# Antibody Fv substitutions against YaaA

The target is the S4 domain-containing protein YaaA from the Terrabacteria group.

Target sequence: MKTIYIHSEYITLGQLLKFAGIIRNGGEAKSYLATHEVKVNGEFDNRRGRKLRDGDQVFIDNKDFLIKNNVCTE

Starting Fv, numbered sequentially along each chain: VH: EVQLVESGGGLVQPGGSLRLSCAASGFSISTANIHWVRQAPGKGLEWVAGIILITGTTYYADSVKGRFTISADTSKNTAYLQMNSLRAEDTAVYYCARSDVSNPIGFGYWGQGTLVTVSS VL: DIQMTQSPSSLSASVGDRVTITCRASQDIEDELAWYQQKPGKAPKLLISWATSLQSGVPSRFSGSGSGTDFTLTISSLQPEDFATYYCQQGYDYPFTFGQGTKVEIK

A model of the two together, with the target as the first chain:
């Protein structure tokens, strides 16, 4: 499982795809999500605008990503 | 505090090689995308290469493809640009830059740059 | 490759002026555009990402607009510290590319 650190309340599924190099541009996001299995917290979700927050787990391309807010909760 | 510090620039003859380093602090490079952007004296900015550390995927500008190699050593928290077969047109200040997941399209953090001069 | 064309290449303005810089992409890049400010001897500084989103710490006199192929950076009231060179950059597709820059000089 690979951890994605965010500094905001959320990121979108499209941002994650671009950041991780799974897609190159926004046009590829729609095609990729239409043709590939994507799960958020174990449930299918193929929306480019899907908001991902601290603790969310994303399954893409047979890989698991954990969304982690980099702000300490001490 | 996030910092990027480039080193390894200098004077080199055409056909020569140099390795640039980008030492990162305040974050782990394994969680970031690291890029090299260069600027020839008196000219604009040119993106050169990028590495997506979470997957290891690399991309190159056509002008350097086959001659330059971007890499990283996460144990040293450092990215590298190996530059081979250098040409006069590679003369530039080379910047190391970082992008993150909330802004994968741009560069929020930059180093100070290191000068590479390719001259016969 | 996606070509980015800035206009004008340079301009002269007075403190307090409204300044507009344009950037045109050779193809549709949606909103995947950033603006940078660069002063001599310094690294570029990110001002705006996603065409319109102002970066933290950047004064509100800076704003971005546009989508698709045509983008604009506006400085609503030019300040002495704003005399610099400005670049647009697309992050839609690799290789990422920059405009040629716009130098903003004191009149």
């Amino acid at each position: 499982m690979k951890t994605i650190y965010i500094h905001s309340e959320y990121i979108t599924l499209g941002q994650l795809l671009k950041f991780a190099g799974i897609i190159r541009n926004g046009g590829e996001a729609k095609s990729y999500l239409a043709t590939h299995e994507v799960k958020v917290n174990g449930e299918f979700d193929n929306r480019r605008g899907r908001k991902l927050r601290d603790g969310d787990q994303v399954f893409i391309d047979n890989k698991d990503f954990l969304i982690k807010n980099n702000v300490c909760t001490e | 505090e996030v910092q990027l510090v480039e080193s390894g620039g200098g004077l080199v003859q055409p056909g020569g090689s140099l390795r640039l380093s980008c030492a990162a602090s305040g974050f782990s490079i394994s969680t970031a995308n690291i890029h090299w952007v260069r600027q020839a004296p008196g000219k604009g900015l040119e993106w050169v290469a990028g590495i997506i550390l979470i997957t290891g995927t690399t991309y190159y500008a056509d002008s350097v493809k086959g001659r330059f190699t971007i890499s990283a050593d996460t144990s040293k928290n450092t990215a590298y640009l190996q530059m081979n077969s250098l040409r006069a047109e590679d003369t530039a200040v080379y910047y190391c830059a970082r992008s993150d997941v909330s802004n994968p399209i741009g560069f929020g953090y930059w180093g100070q740059g290191t000068l590479v001069t390719v001259s016969s | 490759d996606i070509q980015m064309t800035q206009s004008p290449s340079s301009l002269s303005a007075s403190v307090g002026d409204r300044v507009t810089i344009t950037c045109r992409a050779s193809q549709d890049i949606e909103d995947e555009l950033a603006w940078y400010q660069q002063k001599p001897g310094k690294a570029p500084k990110l001002l705006i990402s996603w065409a319109t989103s102002l970066q933290s710490g950047v004064p509100s006199r800076f704003s971005g607009s546009g989508s698709g192929t045509d983008f604009t950076l506006t400085i609503s009231s030019l300040q002495p510290e704003d005399f610099a060179t400005y670049y647009c950059q697309q992050g839609y597709d690799y290789p990422f590319t920059f405009g040629q820059g716009t130098k903003v000089e004191i009149k």

All structures and binding changes described here are computed predictions, not measurements.

## Light-chain G91T

The backbone of light-chain G91 hydrogen-bonds to target K18. Threonine is predicted to be damaging. The complex cannot be modelled reliably; a branched side chain may distort the loop presenting this backbone.

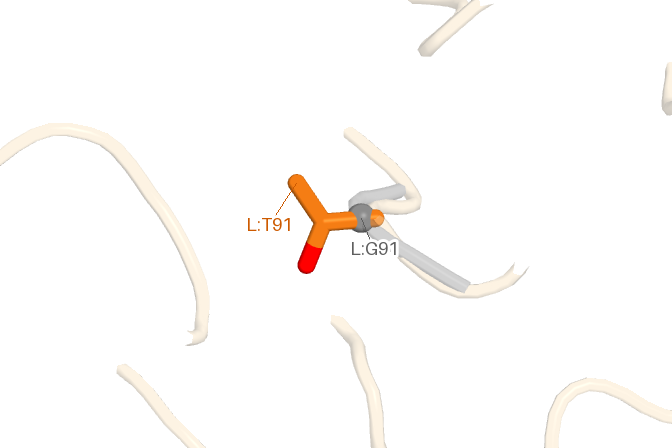
Light-chain G91T, with the old side chain gray and the new orange; target residues, blue in close-ups, are too distant to appear. Here and below, any dashes link polar atoms that lie close in one sampled model; a bond that most other predictions lack is treated as absent in the text.

## Heavy-chain Y59W+S99G+V101L

Heavy-chain Y59 grazes target G21 and R24, S99 grazes target F19, and V101 nestles against target I4, I11, L16 and F19. Predicted affinity decreases sharply. No dependable binding geometry emerges, so the loss cannot be assigned to one substitution.

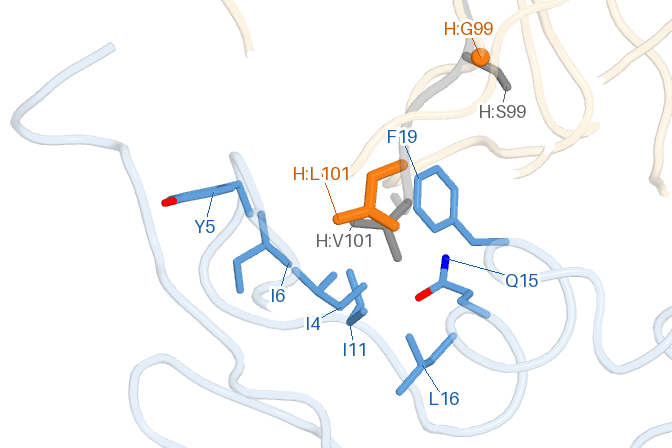
Heavy-chain S99G+V101L beside target I4, I11, L16 and F19.

## Heavy-chain A32G+V101L + light-chain P95L

Heavy-chain A32 lightly contacts target F19, heavy-chain V101 occupies the hydrophobic patch, and light-chain P95 has no persistent contact. The design is far inferior by the score. Its placement is uncertain; adding glycine and removing proline might loosen the loops.

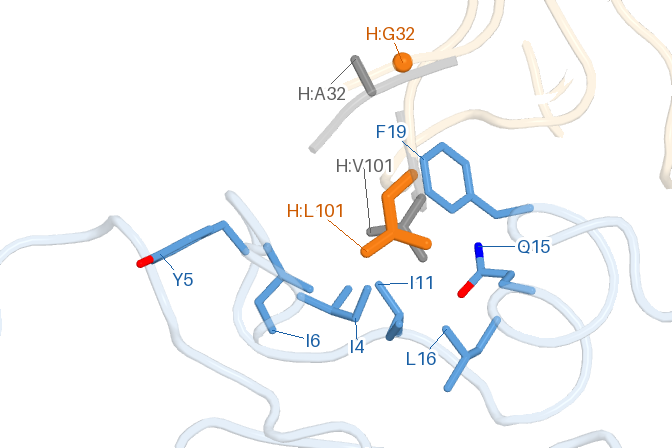
Heavy-chain A32G+V101L beside target I4, I11, L16 and F19.

## Light-chain Y92N+D93G

Light-chain Y92 rests against target N25 and bonds through its backbone to target K18, while D93 forms a salt bridge with target R24. The pair is predicted to diminish binding. N92 keeps the backbone bond and adds another to target G26, but G93 only skims the surface. The lost charge pairing and aromatic packing may outweigh that addition.

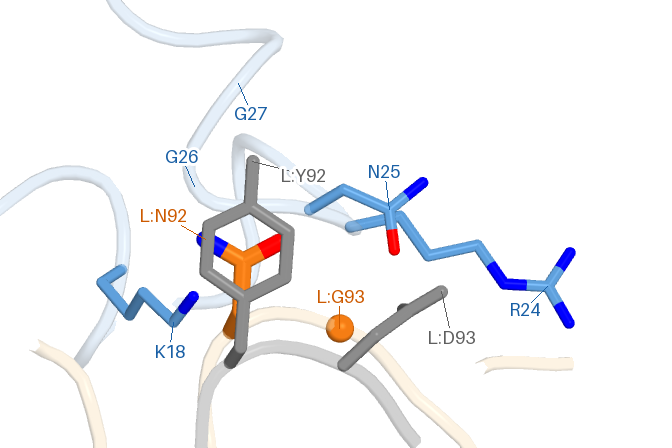
Light-chain Y92N+D93G with target K18, R24, N25 and G26.

## Heavy-chain V101F

Heavy-chain V101 sits among target I4, I11, L16 and F19. Phenylalanine alone is predicted to be strongly deleterious. The Fv has no reliable placement, suggesting that this patch lacks room for a rigid aromatic ring.

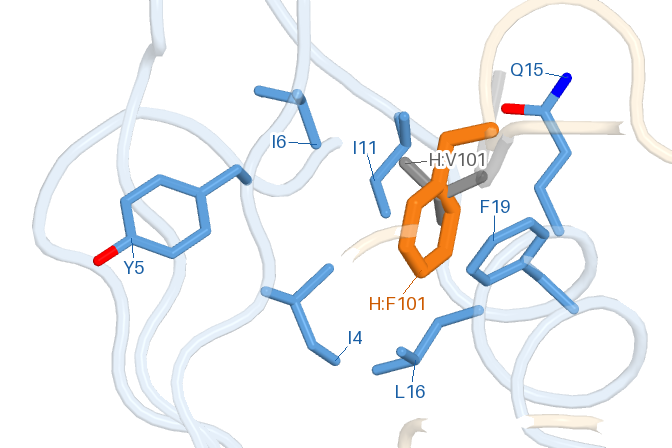
Heavy-chain V101F against target I4, I11, L16 and F19.

## Heavy-chain V101F + light-chain E32R

Heavy-chain V101 contacts the hydrophobic patch, and light-chain E32 forms salt bridges with target K18 and R48. Predicted affinity decreases steeply. The new contacts are unresolved. V101F is already damaging alone, and arginine may add repulsion from the two positive target residues.

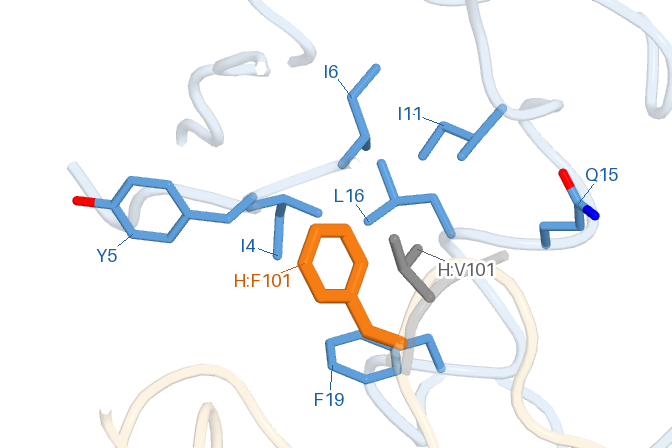
Heavy-chain V101F overlaid on the baseline pose, near target I4, I11, L16 and F19.

## Light-chain E32M+Y92L+Y94F

Light-chain E32 pairs with target K18 and R48, Y92 contacts target K18 and N25, and the Y94 backbone bonds to target R24. The combination is predicted to be highly damaging. No trustworthy complex results. Losing the acidic group is a plausible cause, although the tyrosine substitutions could contribute.

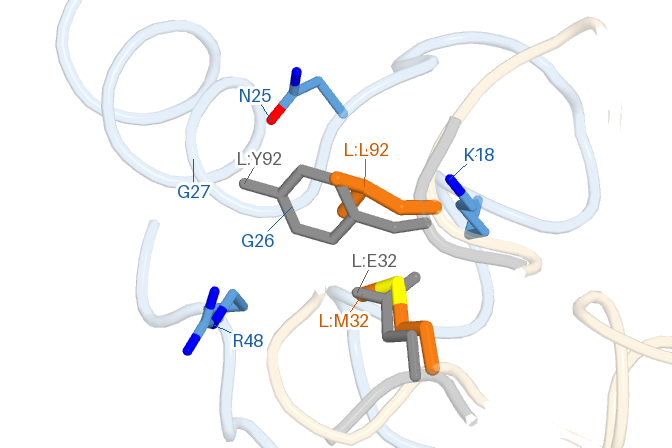
Light-chain E32M+Y92L with target K18, N25 and R48.

## Heavy-chain I52L+S99Q

Heavy-chain I52 lies against target A20, and S99 just reaches target F19. The pair is predicted to boost binding and becomes the baseline.

Both new side chains make only glancing contacts. Elsewhere, heavy-chain T55 gains a hydrogen bond to the target A20 backbone and P104 gains packing against target Q15, while I54 loses packing against target K2. The benefit may come from resettling the loops, and neither substitution can be credited separately.

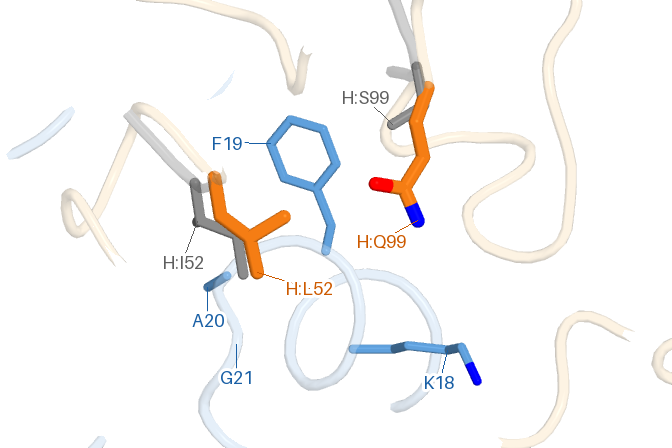
Heavy-chain I52L+S99Q near target K18, F19, A20 and G21.

## Heavy-chain P104F

Heavy-chain P104 lies across target Q15, K18 and F19. With phenylalanine, predicted affinity increases, and the substitution is retained.

F104 contacts the same residues. Among other shifts, heavy-chain L52 settles against target A20 and G21, while heavy-chain S102 loses its backbone bond to target Q15. The ring may cover this surface better, or removing proline may relax the loop.

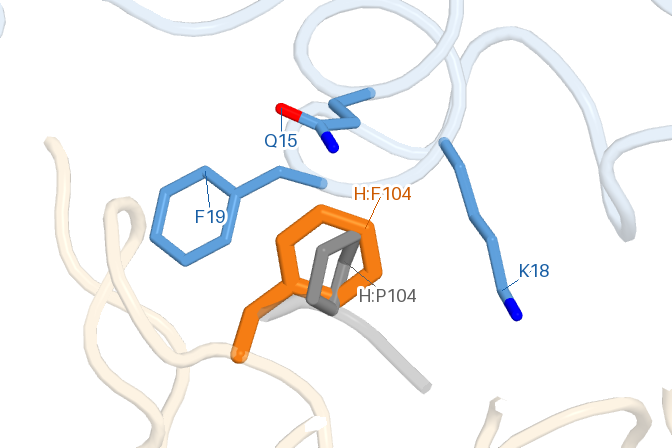
Heavy-chain P104F against target Q15, K18 and F19.

## Light-chain D93N

Light-chain D93 leans on target R24 and forms a salt bridge with it. Its neutral counterpart is inferior by the score. N93 instead contacts target N25 and bonds to the target G26 backbone. Neighbouring light-chain tyrosines gain backbone bonds, but heavy-chain S102 loses a bond to target S8. Here, the gains apparently fail to repay that loss and the missing salt bridge.

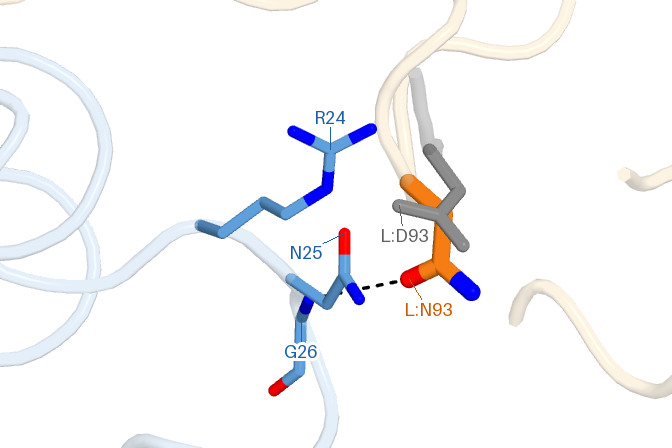
Light-chain D93N beside target R24, N25 and G26.

## Heavy-chain V101L+F104S

Heavy-chain V101 now contacts target I4, I6, I11 and F19, while F104 covers target Q15, K18 and F19. The pair is predicted to be neutral, leaving the baseline unchanged.

L101 fits against target I6, I11, L16 and F19, whereas S104 hardly reaches target F19. Leucine can therefore be accommodated, suggesting that its earlier failures involve the accompanying substitutions or the older baseline. Opposing effects could also cancel here.

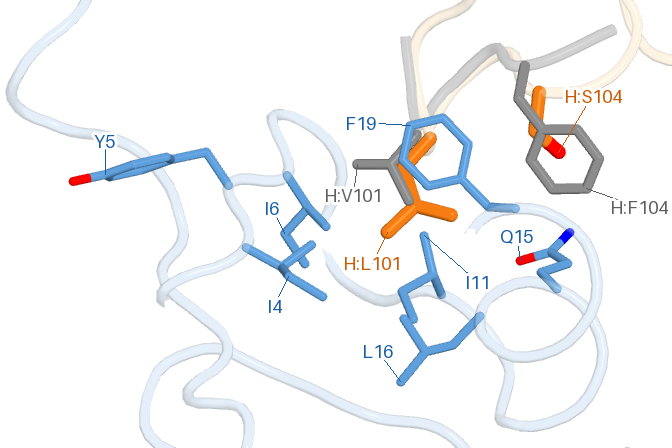
Heavy-chain V101L+F104S with target I6, I11, Q15, L16 and F19.

## Heavy-chain S30G+N33L + light-chain Y94H

Heavy-chain S30 brushes target K2, and N33 contacts target F19 and hydrogen-bonds to its backbone. Light-chain Y94 engages target R24 through packing and a backbone bond. The design is predicted to diminish binding greatly. Its geometry is uncertain; leucine's inability to replace the asparagine hydrogen bond is one possible cause.

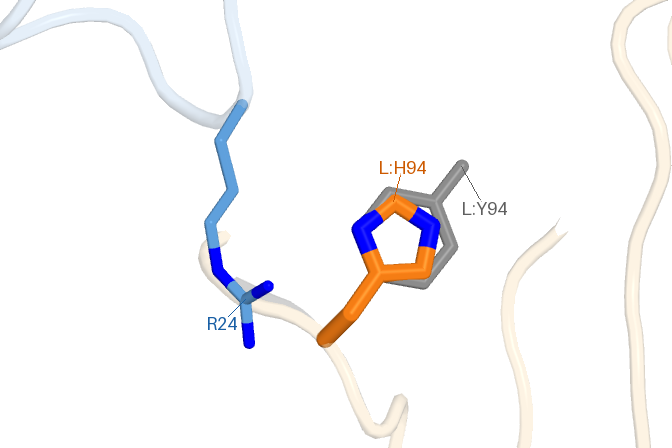
Light-chain Y94H overlaid on the baseline pose, beside target R24.

## Heavy-chain V101W + light-chain Y94Q

Heavy-chain V101 occupies the hydrophobic patch, and light-chain Y94 lies along target R24. These substitutions are predicted to be severely deleterious. No reliable interface emerges. Tryptophan probably crowds the patch, as inferred for phenylalanine, although losing the tyrosine ring may also matter.

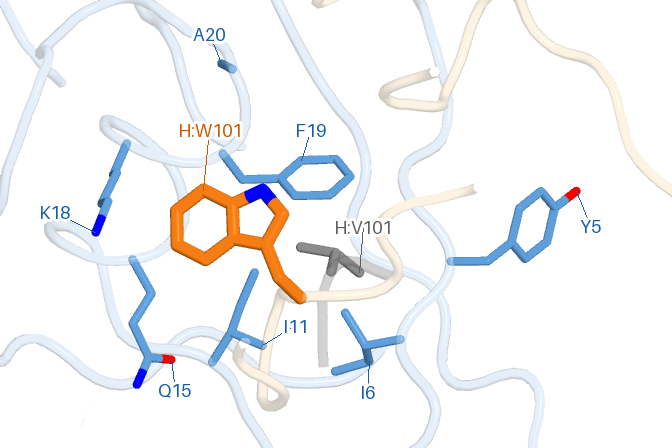
Heavy-chain V101W overlaid on the baseline pose, near target I6, I11, Q15 and F19.

## Heavy-chain S102Y+F104Y + light-chain E30L

Heavy-chain S102 hydrogen-bonds to target H7 and S8, and F104 covers target Q15, K18 and F19. Light-chain E30 marginally contacts target R48. By the score, the design is markedly inferior. Y102 rests on target I6 without the serine's bonds, and neither Y104 nor L30 holds a stable contact. Added bulk may displace the heavy-chain loop.

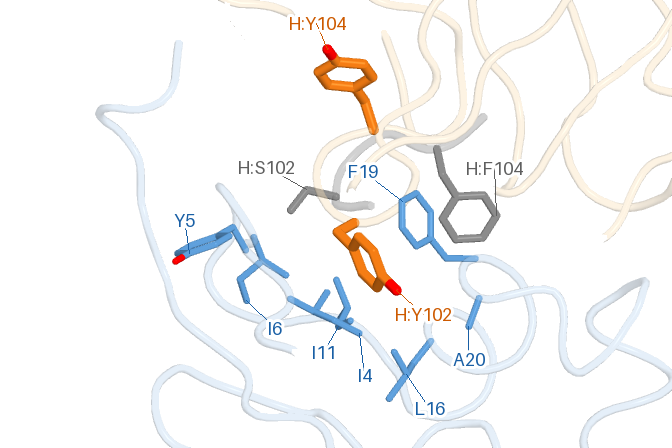
Heavy-chain S102Y+F104Y with target I4, I6, I11 and F19.

## Heavy-chain A32Y+N103D + light-chain D93N

Heavy-chain A32 and N103 lack persistent contacts, while light-chain D93 pairs with target R24. The combination is predicted to be advantageous and is carried forward.

Heavy-chain D103 hydrogen-bonds to target H7, and Y32 grazes target Y5, F19 and N70. Light-chain N93 trades the salt bridge for contact with target N25. Heavy-chain Q99 and V101 engage target F19 and Q15, respectively, although some contacts with target K2 and G21 disappear. Because D93N alone is unfavourable, the gain probably depends on one or both heavy-chain substitutions.

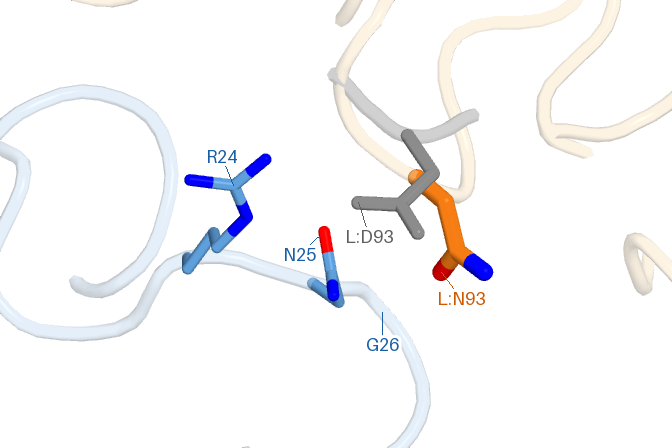
Light-chain D93N near target R24, N25 and G26.

## Heavy-chain A32Y+I52L+S99Q+N103D+P104F + light-chain D93N

This accumulated design is the best overall, far superior to the starting Fv by the score, with a confidently modelled interface.

Final sequence: VH: EVQLVESGGGLVQPGGSLRLSCAASGFSISTYNIHWVRQAPGKGLEWVAGILLITGTTYYADSVKGRFTISADTSKNTAYLQMNSLRAEDTAVYYCARQDVSDFIGFGYWGQGTLVTVSS VL: DIQMTQSPSSLSASVGDRVTITCRASQDIEDELAWYQQKPGKAPKLLISWATSLQSGVPSRFSGSGSGTDFTLTISSLQPEDFATYYCQQGYNYPFTFGQGTKVEIK

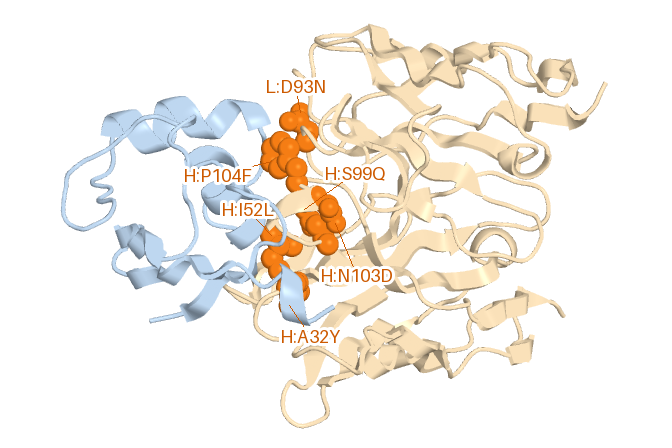
The final complex, with the target pale blue, the Fv pale orange and substituted side chains as orange spheres.

The predictions favor a moderately sized aliphatic residue at heavy-chain 101, against target I11 and F19. Nearby, they favor phenylalanine over proline at heavy-chain 104, although serine is tolerated alongside L101. Polar heavy-chain side chains surround this centre: N33 and T55 bond to the target F19 and A20 backbones, and S102 and D103 engage the target H7–S8 loop.

On the light chain, the favored arrangement places acidic E30 and E32 opposite target R48 and K18, while G91, Y92 and Y94 supply backbone bonds to target K18 and the R24–G26 loop. The light-chain D93 salt bridge appears helpful but dispensable.

The predictions most clearly disfavor aromatic residues at heavy-chain 101 and threonine at light-chain 91. Replacing heavy-chain N33 or S102, or light-chain E32 or Y94, also looks risky, although that evidence comes only from combined substitutions.